Interviewer: What surface of the target does the binder cover?

Designer: A stretch of strands, with a neighbouring helix and loops, on an acyl-CoA thioesterase from Alphaproteobacteria. It mixes hydrophobic and charged side chains. Every structure and outcome here is a computed prediction, not an assay result.

Interviewer: The binder is an antibody Fv, numbered sequentially along each chain.

The target is: MKHTGVMTFTVGWGDCSPSGAVFYPNYFRWFDAAMWNFFDQADWPLRAMEAEHGNVGLPLIETHVNFKRPCRLHDLLRLETSITAFARKTLDMSHTLFNGDKIAIEASDIRFWGVKHPDGSGRLKAALIPEKVVTYFSV

The starting design is: VH: EVQLQQSGPELVKPGASVKISCKASGYTFTDYSMHWVKQSHGKSLEWVGYTLPRSGKTGYNQKFKSKATLTLDNSSRTAYMELRSLTSEDSAVYYCVRYGVDDDDSINFYWGQGTTLTVSS VL: DIKMTQSPSSMYASLGERVTITCKASQGILFFLSWFQQKPGKSPKTLIYRISNLADGVPSRFSGSGSGQDYSLTISSLEYEDMGIYYCLQTIQNPPTFGAGTKLELK

Predicted structure:
Amino acid sequence: MKHTGVMTFTVGWGDCSPSGAVFYPNYFRWFDAAMWNFFDQADWPLRAMEAEHGNVGLPLIETHVNFKRPCRLHDLLRLETSITAFARKTLDMSHTLFNGDKIAIEASDIRFWGVKHPDGSGRLKAALIPEKVVTYFSV
Amino acid sequence: EVQLQQSGPELVKPGASVKISCKASGYTFTDYSMHWVKQSHGKSLEWVGYTLPRSGKTGYNQKFKSKATLTLDNSSRTAYMELRSLTSEDSAVYYCVRYGVDDDDSINFYWGQGTTLTVSS
Amino acid sequence: DIKMTQSPSSMYASLGERVTITCKASQGILFFLSWFQQKPGKSPKTLIYRISNLADGVPSRFSGSGSGQDYSLTISSLEYEDMGIYYCLQTIQNPPTFGAGTKLELK
Repeated sequence: MKHTGVMTFTVGWGDCSPSGAVFYPNYFRWFDAAMWNFFDQADWPLRAMEAEHGNVGLPLIETHVNFKRPCRLHDLLRLETSITAFARKTLDMSHTLFNGDKIAIEASDIRFWGVKHPDGSGRLKAALIPEKVVTYFSV
Repeated sequence: EVQLQQSGPELVKPGASVKISCKASGYTFTDYSMHWVKQSHGKSLEWVGYTLPRSGKTGYNQKFKSKATLTLDNSSRTAYMELRSLTSEDSAVYYCVRYGVDDDDSINFYWGQGTTLTVSS
Repeated sequence: DIKMTQSPSSMYASLGERVTITCKASQGILFFLSWFQQKPGKSPKTLIYRISNLADGVPSRFSGSGSGQDYSLTISSLEYEDMGIYYCLQTIQNPPTFGAGTKLELK
């Protein structure tokens, strides 16, 4: 794939449980932020895809997360994110969270290309990924 | 009409191996992950692992990593699970399960009919 | 591994009764919670995905709720066809793990 997104940040108290370890759900907030950052760093931000293609999100369908070691207050983290595959209505993303030189987490996500559902319920519908999007990230 | 057709029941001796098949039809095989689930004593459900046809990626529950091998044949739209060094603890019903976004845009699990494995001395 | 604790392990209920089955995760699982029904001799069938979304063809008497670590499945008015075993499943991390099941029997 053409691009790898990178976020670097230090774990703060707001990220942690009382023990000083990262509160588990915050890893998923970071993966979501990394997904947004990936598209920003590839010079095609998701906000532009919303305006141009009607995309209103990339909701998770499936995630396979392997936690290898915990992260703690003051750790310097590097989160690498890439698209690894496309299907008709979904895309696969990979997240690797480094704590120093060591891998703390490996994640593989499957997300769907979301548009507003035509039934007016406010829920999302999976739609075909535009070919221009697939071509842009595959070359 | 999504259909997962599993191979028939197996009666095997301890120490043998068995290969269970799951033939998929009614959908684009490469669009969806394929999962395997063990059901012991008609109730206990345990995830064994998954395969992803479009990338060839596989993942295992560590409990089963030395027991099971998951493979695919994309041309025949068939997933396989080989169980080795069988013991009576491996006697169970094994399901293949397709997971993902359906053509009607709901998220669903489609289960095969199950394959009963009996390991008996 | 995330442990999923279902309560009760079995229960008896009368036709028309409101039934609630609970599932507690050993840690937060966000929206990665599904419910399944298994009738005798059959494969499991999806009832609910992502906490509260009914799968296609599931009667509206079924509903799901919860957040964090605590989740529930409710049948608003029990029918004869609802007999079976109910399972929750977390899919937030590998390995995905099921609850031990709740057997629902009519009486």

What do heavy-chain T28Q and S33H do in CDR-H1?

Designer: The mutant is far inferior by the score. T28 only grazes target R88, while S33 hydrogen-bonds to target E62. No reliable pose emerges, so crowding by histidine is only a guess.

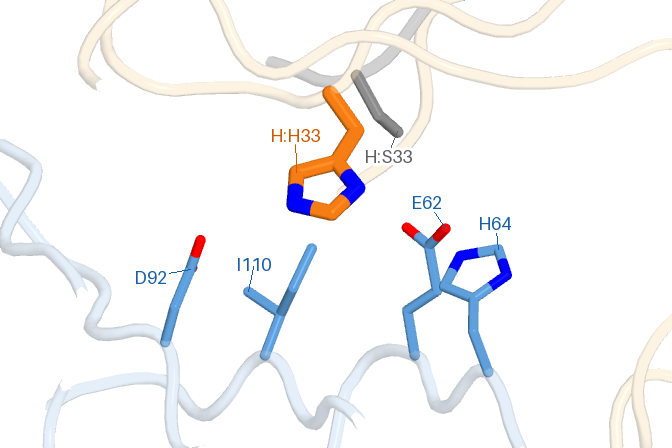
Heavy-chain S33H near target E62 and H64, with the old side chain gray, the new one orange and target residues blue. Only one of the repeated predictions is pictured each time, with dashes for its possible hydrogen bonds; some don't hold up in repeat predictions, and the text doesn't count them.

Interviewer: What about heavy-chain G100R with light-chain I92V?

Designer: They are predicted to be very damaging, and the binder's placement becomes uncertain. G100, in CDR-H3, skims target I61; I92, in CDR-L3, rests against target Y24 and F28. Arginine adds bulk and valine trims a hydrophobic contact, so either could be responsible.

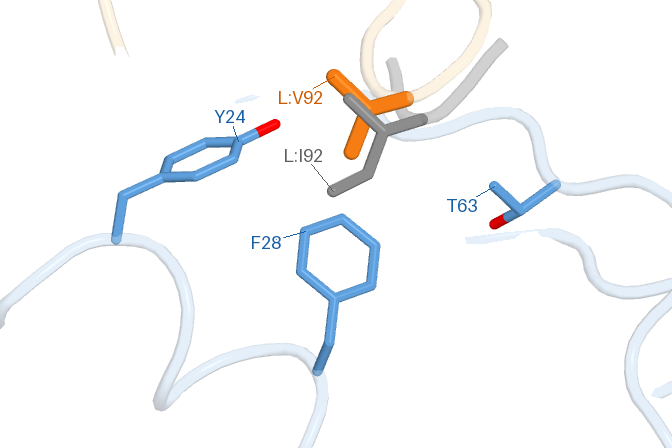
Light-chain I92V near target Y24, F28 and T63.

Interviewer: And heavy-chain D31R with light-chain I92A?

Designer: This mutant badly underperforms in silico, without a dependable pose. D31 forms a salt bridge with target R88, which arginine would presumably repel, and alanine removes most of the side chain covering the target's aromatic rings.

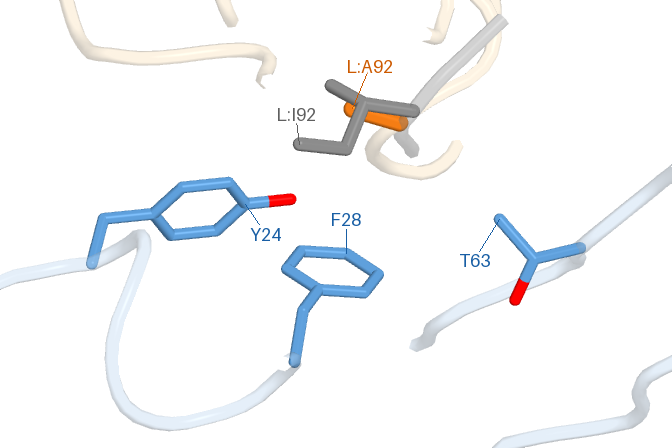
Light-chain I92A near target Y24, F28 and T63.

Interviewer: How do heavy-chain Y50D and I107L fare?

Designer: Much weaker binding is predicted. Y50, in CDR-H2, lies against target H64, and CDR-H3's I107 brushes target I61. Aspartate would trade a ring for a negative charge near target E62, though the pose is too uncertain to confirm a cause.

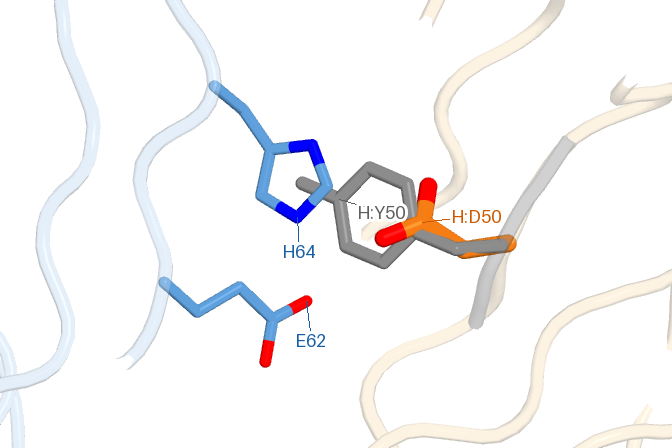
Heavy-chain Y50D laid onto the earlier pose, near target E62 and H64.

Interviewer: What happens with heavy-chain Y99F and G100D in CDR-H3?

Designer: The pair is predicted to be very harmful and yields no trustworthy pose. Y99 contacts target I61 and E62 and hydrogen-bonds to the I61 backbone. Phenylalanine lacks its hydroxyl, while aspartate replaces a flexible glycine near that acidic site. Their effects cannot be separated.

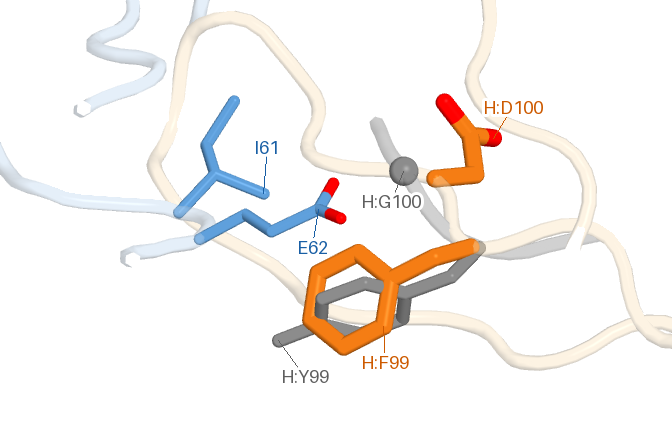
Heavy-chain Y99F and G100D laid onto the earlier pose, near target I61 and E62.

Interviewer: And heavy-chain K57T with Y99L?

Designer: This mutant outperforms the start in silico and becomes the working design. In CDR-H2, threonine gives up lysine's hydrogen bond to target S108. L99 keeps contact with target E62 but loses I61, so neither hydrogen bond appears essential. Meanwhile heavy-chain D31, V101 and I107 gain packing on target R88, A126 and I61, respectively. The loops may settle closer, but neither substitution can be credited alone.

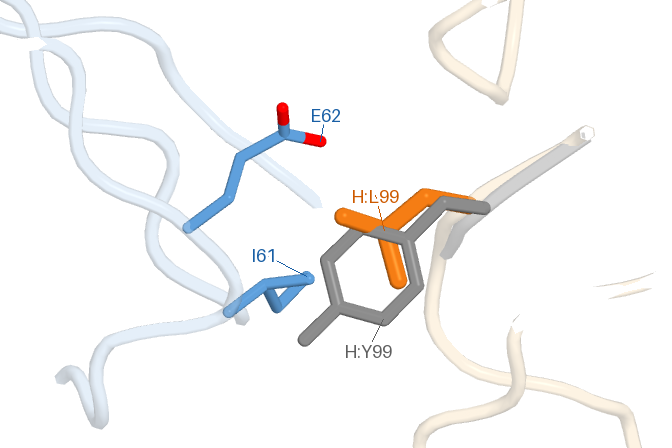
Heavy-chain Y99L near target I61 and E62.

Interviewer: What about light-chain Q27R and G28R in CDR-L1?

Designer: Tighter binding is predicted, and both join the working design. The old residues scarcely reach target Y24; now R27 lies against it, and R28 against target F23 and P25. Long arginine side chains plausibly suit these rings. Heavy-chain D103 and D104 gain hydrogen bonds to target A126 and H117, while heavy-chain D105 trades its contacts with target K125 for F112. Light-chain F32 loses target F28.

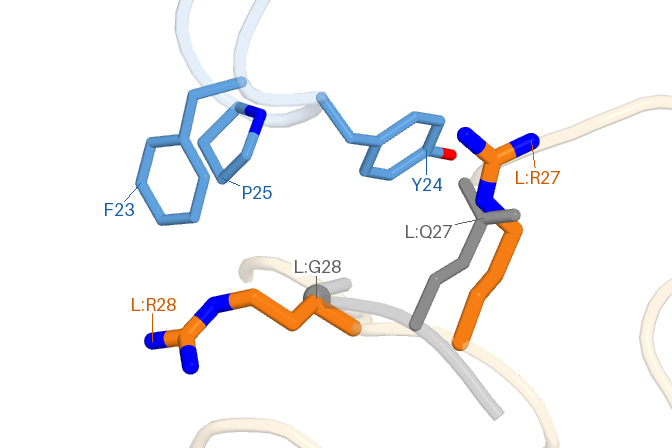
Light-chain Q27R and G28R near target F23, Y24 and P25.

Interviewer: What does heavy-chain S33K do alone?

Designer: It is predicted to be very damaging, leaving no credible pose. Lysine might seem a good partner for target E62, but serine already hydrogen-bonds there, and I infer that a long side chain lacks room.

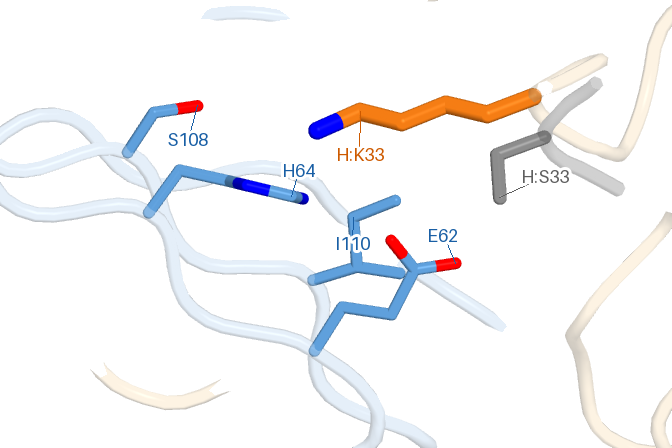
Heavy-chain S33K near target E62, H64, S108 and I110.

Interviewer: And light-chain T91M in CDR-L3?

Designer: That is predicted to be advantageous, so the working design takes it. Both residues only graze target T63, leaving the gain unexplained by direct contact. Light-chain N94 gains packing on target V65, which may reflect a subtly reshaped loop.

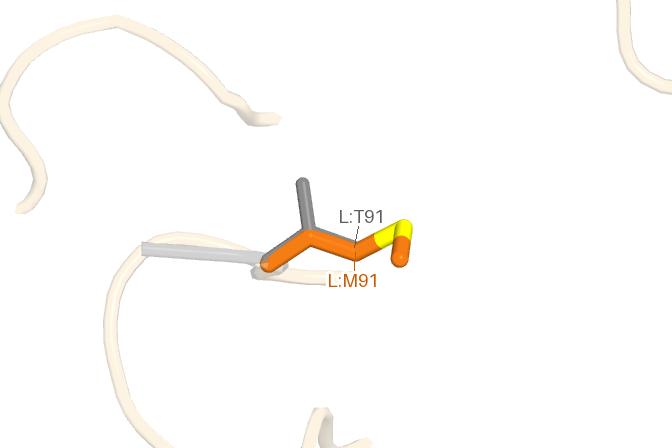
Light-chain T91M, with no target residue close enough to be drawn.

Interviewer: How about heavy-chain D102S with light-chain F32R?

Designer: By the score, the mutant is far inferior, and its pose is unresolved. D102 hardly meets target A126, but F32, in CDR-L1, spans target L60 through T63. Putting a charge in place of that broad ring contact is the likelier cause, though it is not isolated.

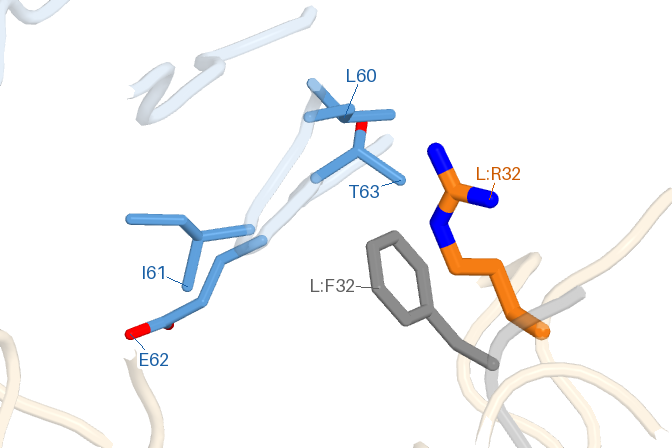
Light-chain F32R near target L60, I61, E62 and T63.

Interviewer: What comes of heavy-chain S33E and D104V?

Designer: They underperform severely in silico, with no convincing placement. D104 sits at the edge, by target R123 and A126. Glutamate would replace serine's hydrogen bond with a like charge beside target E62. Every larger residue tried at heavy-chain position 33 accompanies a steep drop, whatever its charge.

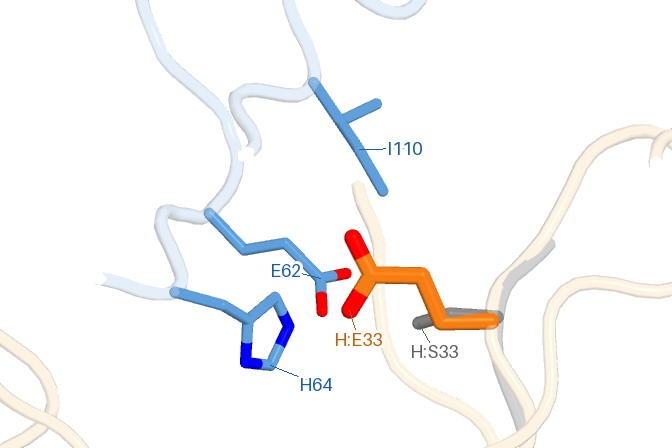
Heavy-chain S33E laid onto the earlier pose, near target E62, H64 and I110.

Interviewer: And heavy-chain H35D with light-chain Q93Y?

Designer: The mutant is predicted to bind far more weakly, and its pose is doubtful. H35, in CDR-H1, also hydrogen-bonds to target E62, which aspartate would probably repel. Q93, in CDR-L3, rests on target F67, where tyrosine might be too bulky.

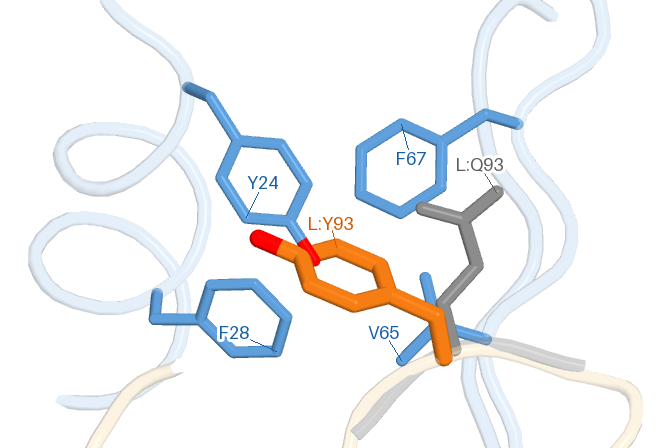
Light-chain Q93Y laid onto the earlier pose, near target Y24, F28, V65 and F67.

Interviewer: What about heavy-chain D31A with light-chain R27K?

Designer: Together they are predicted to be very harmful. K27 still contacts target Y24, but A31 only skims target A87 and T90, giving up aspartate's salt bridge, packing and backbone hydrogen bond with target R88. Heavy-chain T28 also loses R88, and heavy-chain D105 loses target L124. The lost hold on R88 seems the likelier explanation.

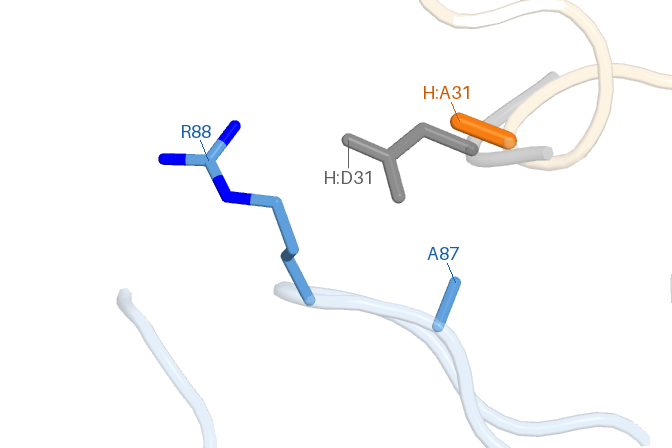
Heavy-chain D31A near target A87 and R88.

Interviewer: How do heavy-chain L99F and D105Y fare?

Designer: This mutant is greatly inferior by the score and cannot be placed reliably. L99 contacts target E62, and D105, also in CDR-H3, lies against target F112 and L124. Either new ring might crowd the loop.

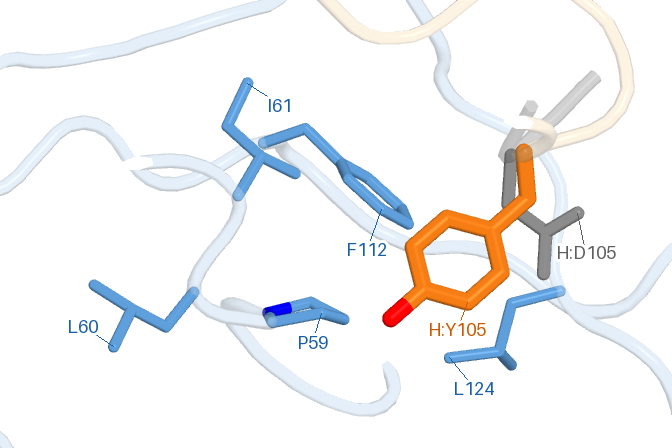
Heavy-chain D105Y near target L60, I61, F112 and L124.

Interviewer: And light-chain N94T in CDR-L3?

Designer: Binding is predicted to weaken sharply. Threonine keeps the backbone pairing with target V65 and adds a hydrogen bond to that backbone, but loses asparagine's packing on target H64 and V65 and its hydrogen bond to N66. The amide's reach appears to matter, and a new salt bridge from heavy-chain D105 to target R123 does not compensate.

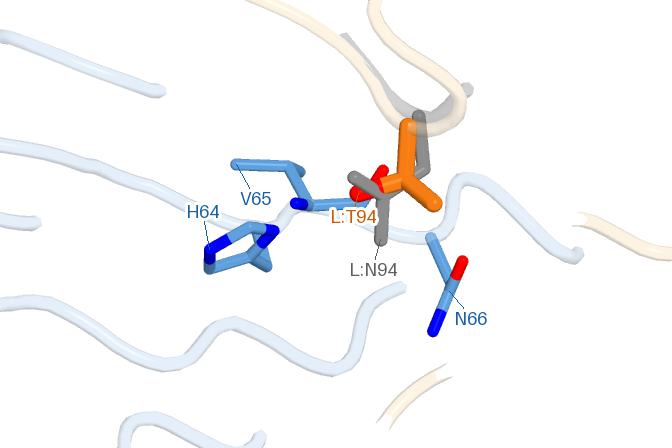
Light-chain N94T near target H64, V65 and N66.

Interviewer: What do heavy-chain Y50W and D104I do?

Designer: They markedly underperform in silico. W50 keeps the packing on target H64 and adds a hydrogen bond, and I104 now rests on target R123. However, heavy-chain R54 loses packing on target D92, and heavy-chain V101 on target A126. Added bulk may displace those residues, but the contacts do not clearly explain so large a drop.

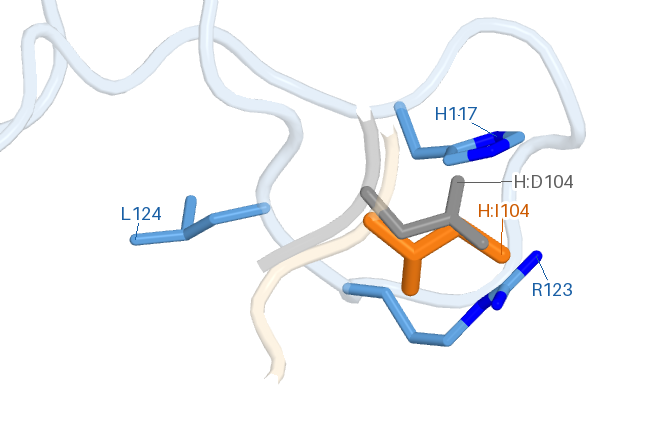
Heavy-chain D104I near target H117, R123 and L124.

Interviewer: And light-chain I92F?

Designer: It is predicted to be highly damaging, with no secure pose. Isoleucine sits against target F28, where a rigid ring may not fit. Smaller valine and alanine also fare poorly, though only in paired mutants, suggesting a site particular about shape.

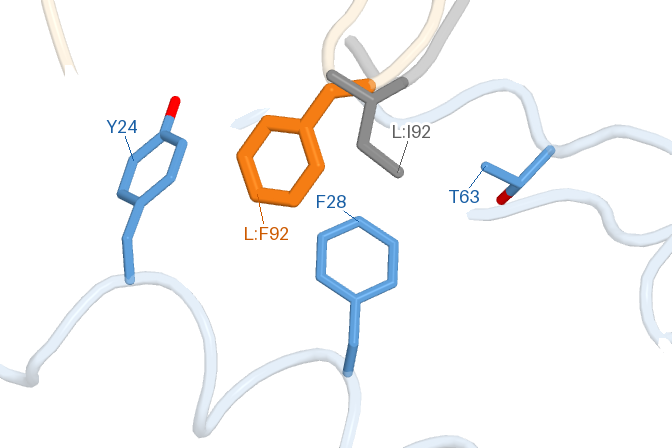
Light-chain I92F near target Y24, F28 and T63.

Interviewer: Which design is best overall?

Designer: The one carrying heavy-chain K57T and Y99L with light-chain Q27R, G28R and T91M. It is far superior to the start by the score, and its predicted interface is confident.

Its sequence is: VH: EVQLQQSGPELVKPGASVKISCKASGYTFTDYSMHWVKQSHGKSLEWVGYTLPRSGTTGYNQKFKSKATLTLDNSSRTAYMELRSLTSEDSAVYYCVRLGVDDDDSINFYWGQGTTLTVSS VL: DIKMTQSPSSMYASLGERVTITCKASRRILFFLSWFQQKPGKSPKTLIYRISNLADGVPSRFSGSGSGQDYSLTISSLEYEDMGIYYCLQMIQNPPTFGAGTKLELK

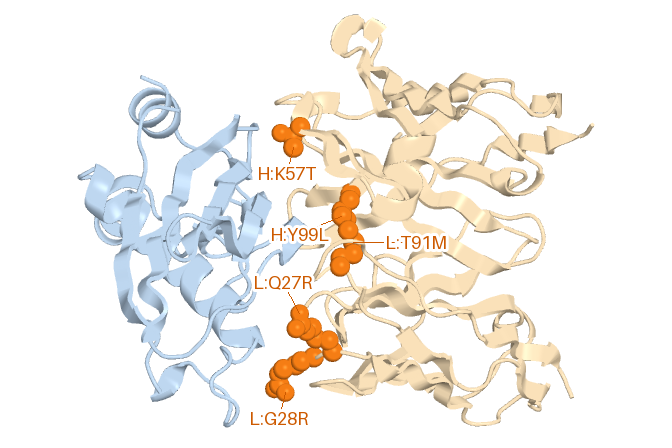
The final complex, with the target pale blue, the binder pale orange and side chains that differ from the start as orange spheres.

Interviewer: What does this target want from a binder?

Designer: The predictions favor small, polar heavy-chain S33 and its neighbour H35 at target E62, with leucine alongside at heavy-chain 99. They favor complementary charges, with heavy-chain D31 facing target R88 and heavy-chain R54 facing target D92. Along the central strand, the best design keeps rings at light-chain F32 and heavy-chain Y50, and an amide at light-chain N94. On the helix, it uses branched light-chain I92 against target F28, and arginines at light-chain 27 and 28 against target Y24 and P25. Methionine is favored at light-chain 91, probably indirectly.

The clearest things to avoid are lysine at heavy-chain 33, phenylalanine at light-chain 92 and threonine at light-chain 94. Paired mutants also argue, less directly, against acids near target E62, losing the partner for target R88, and adding bulk to CDR-H3.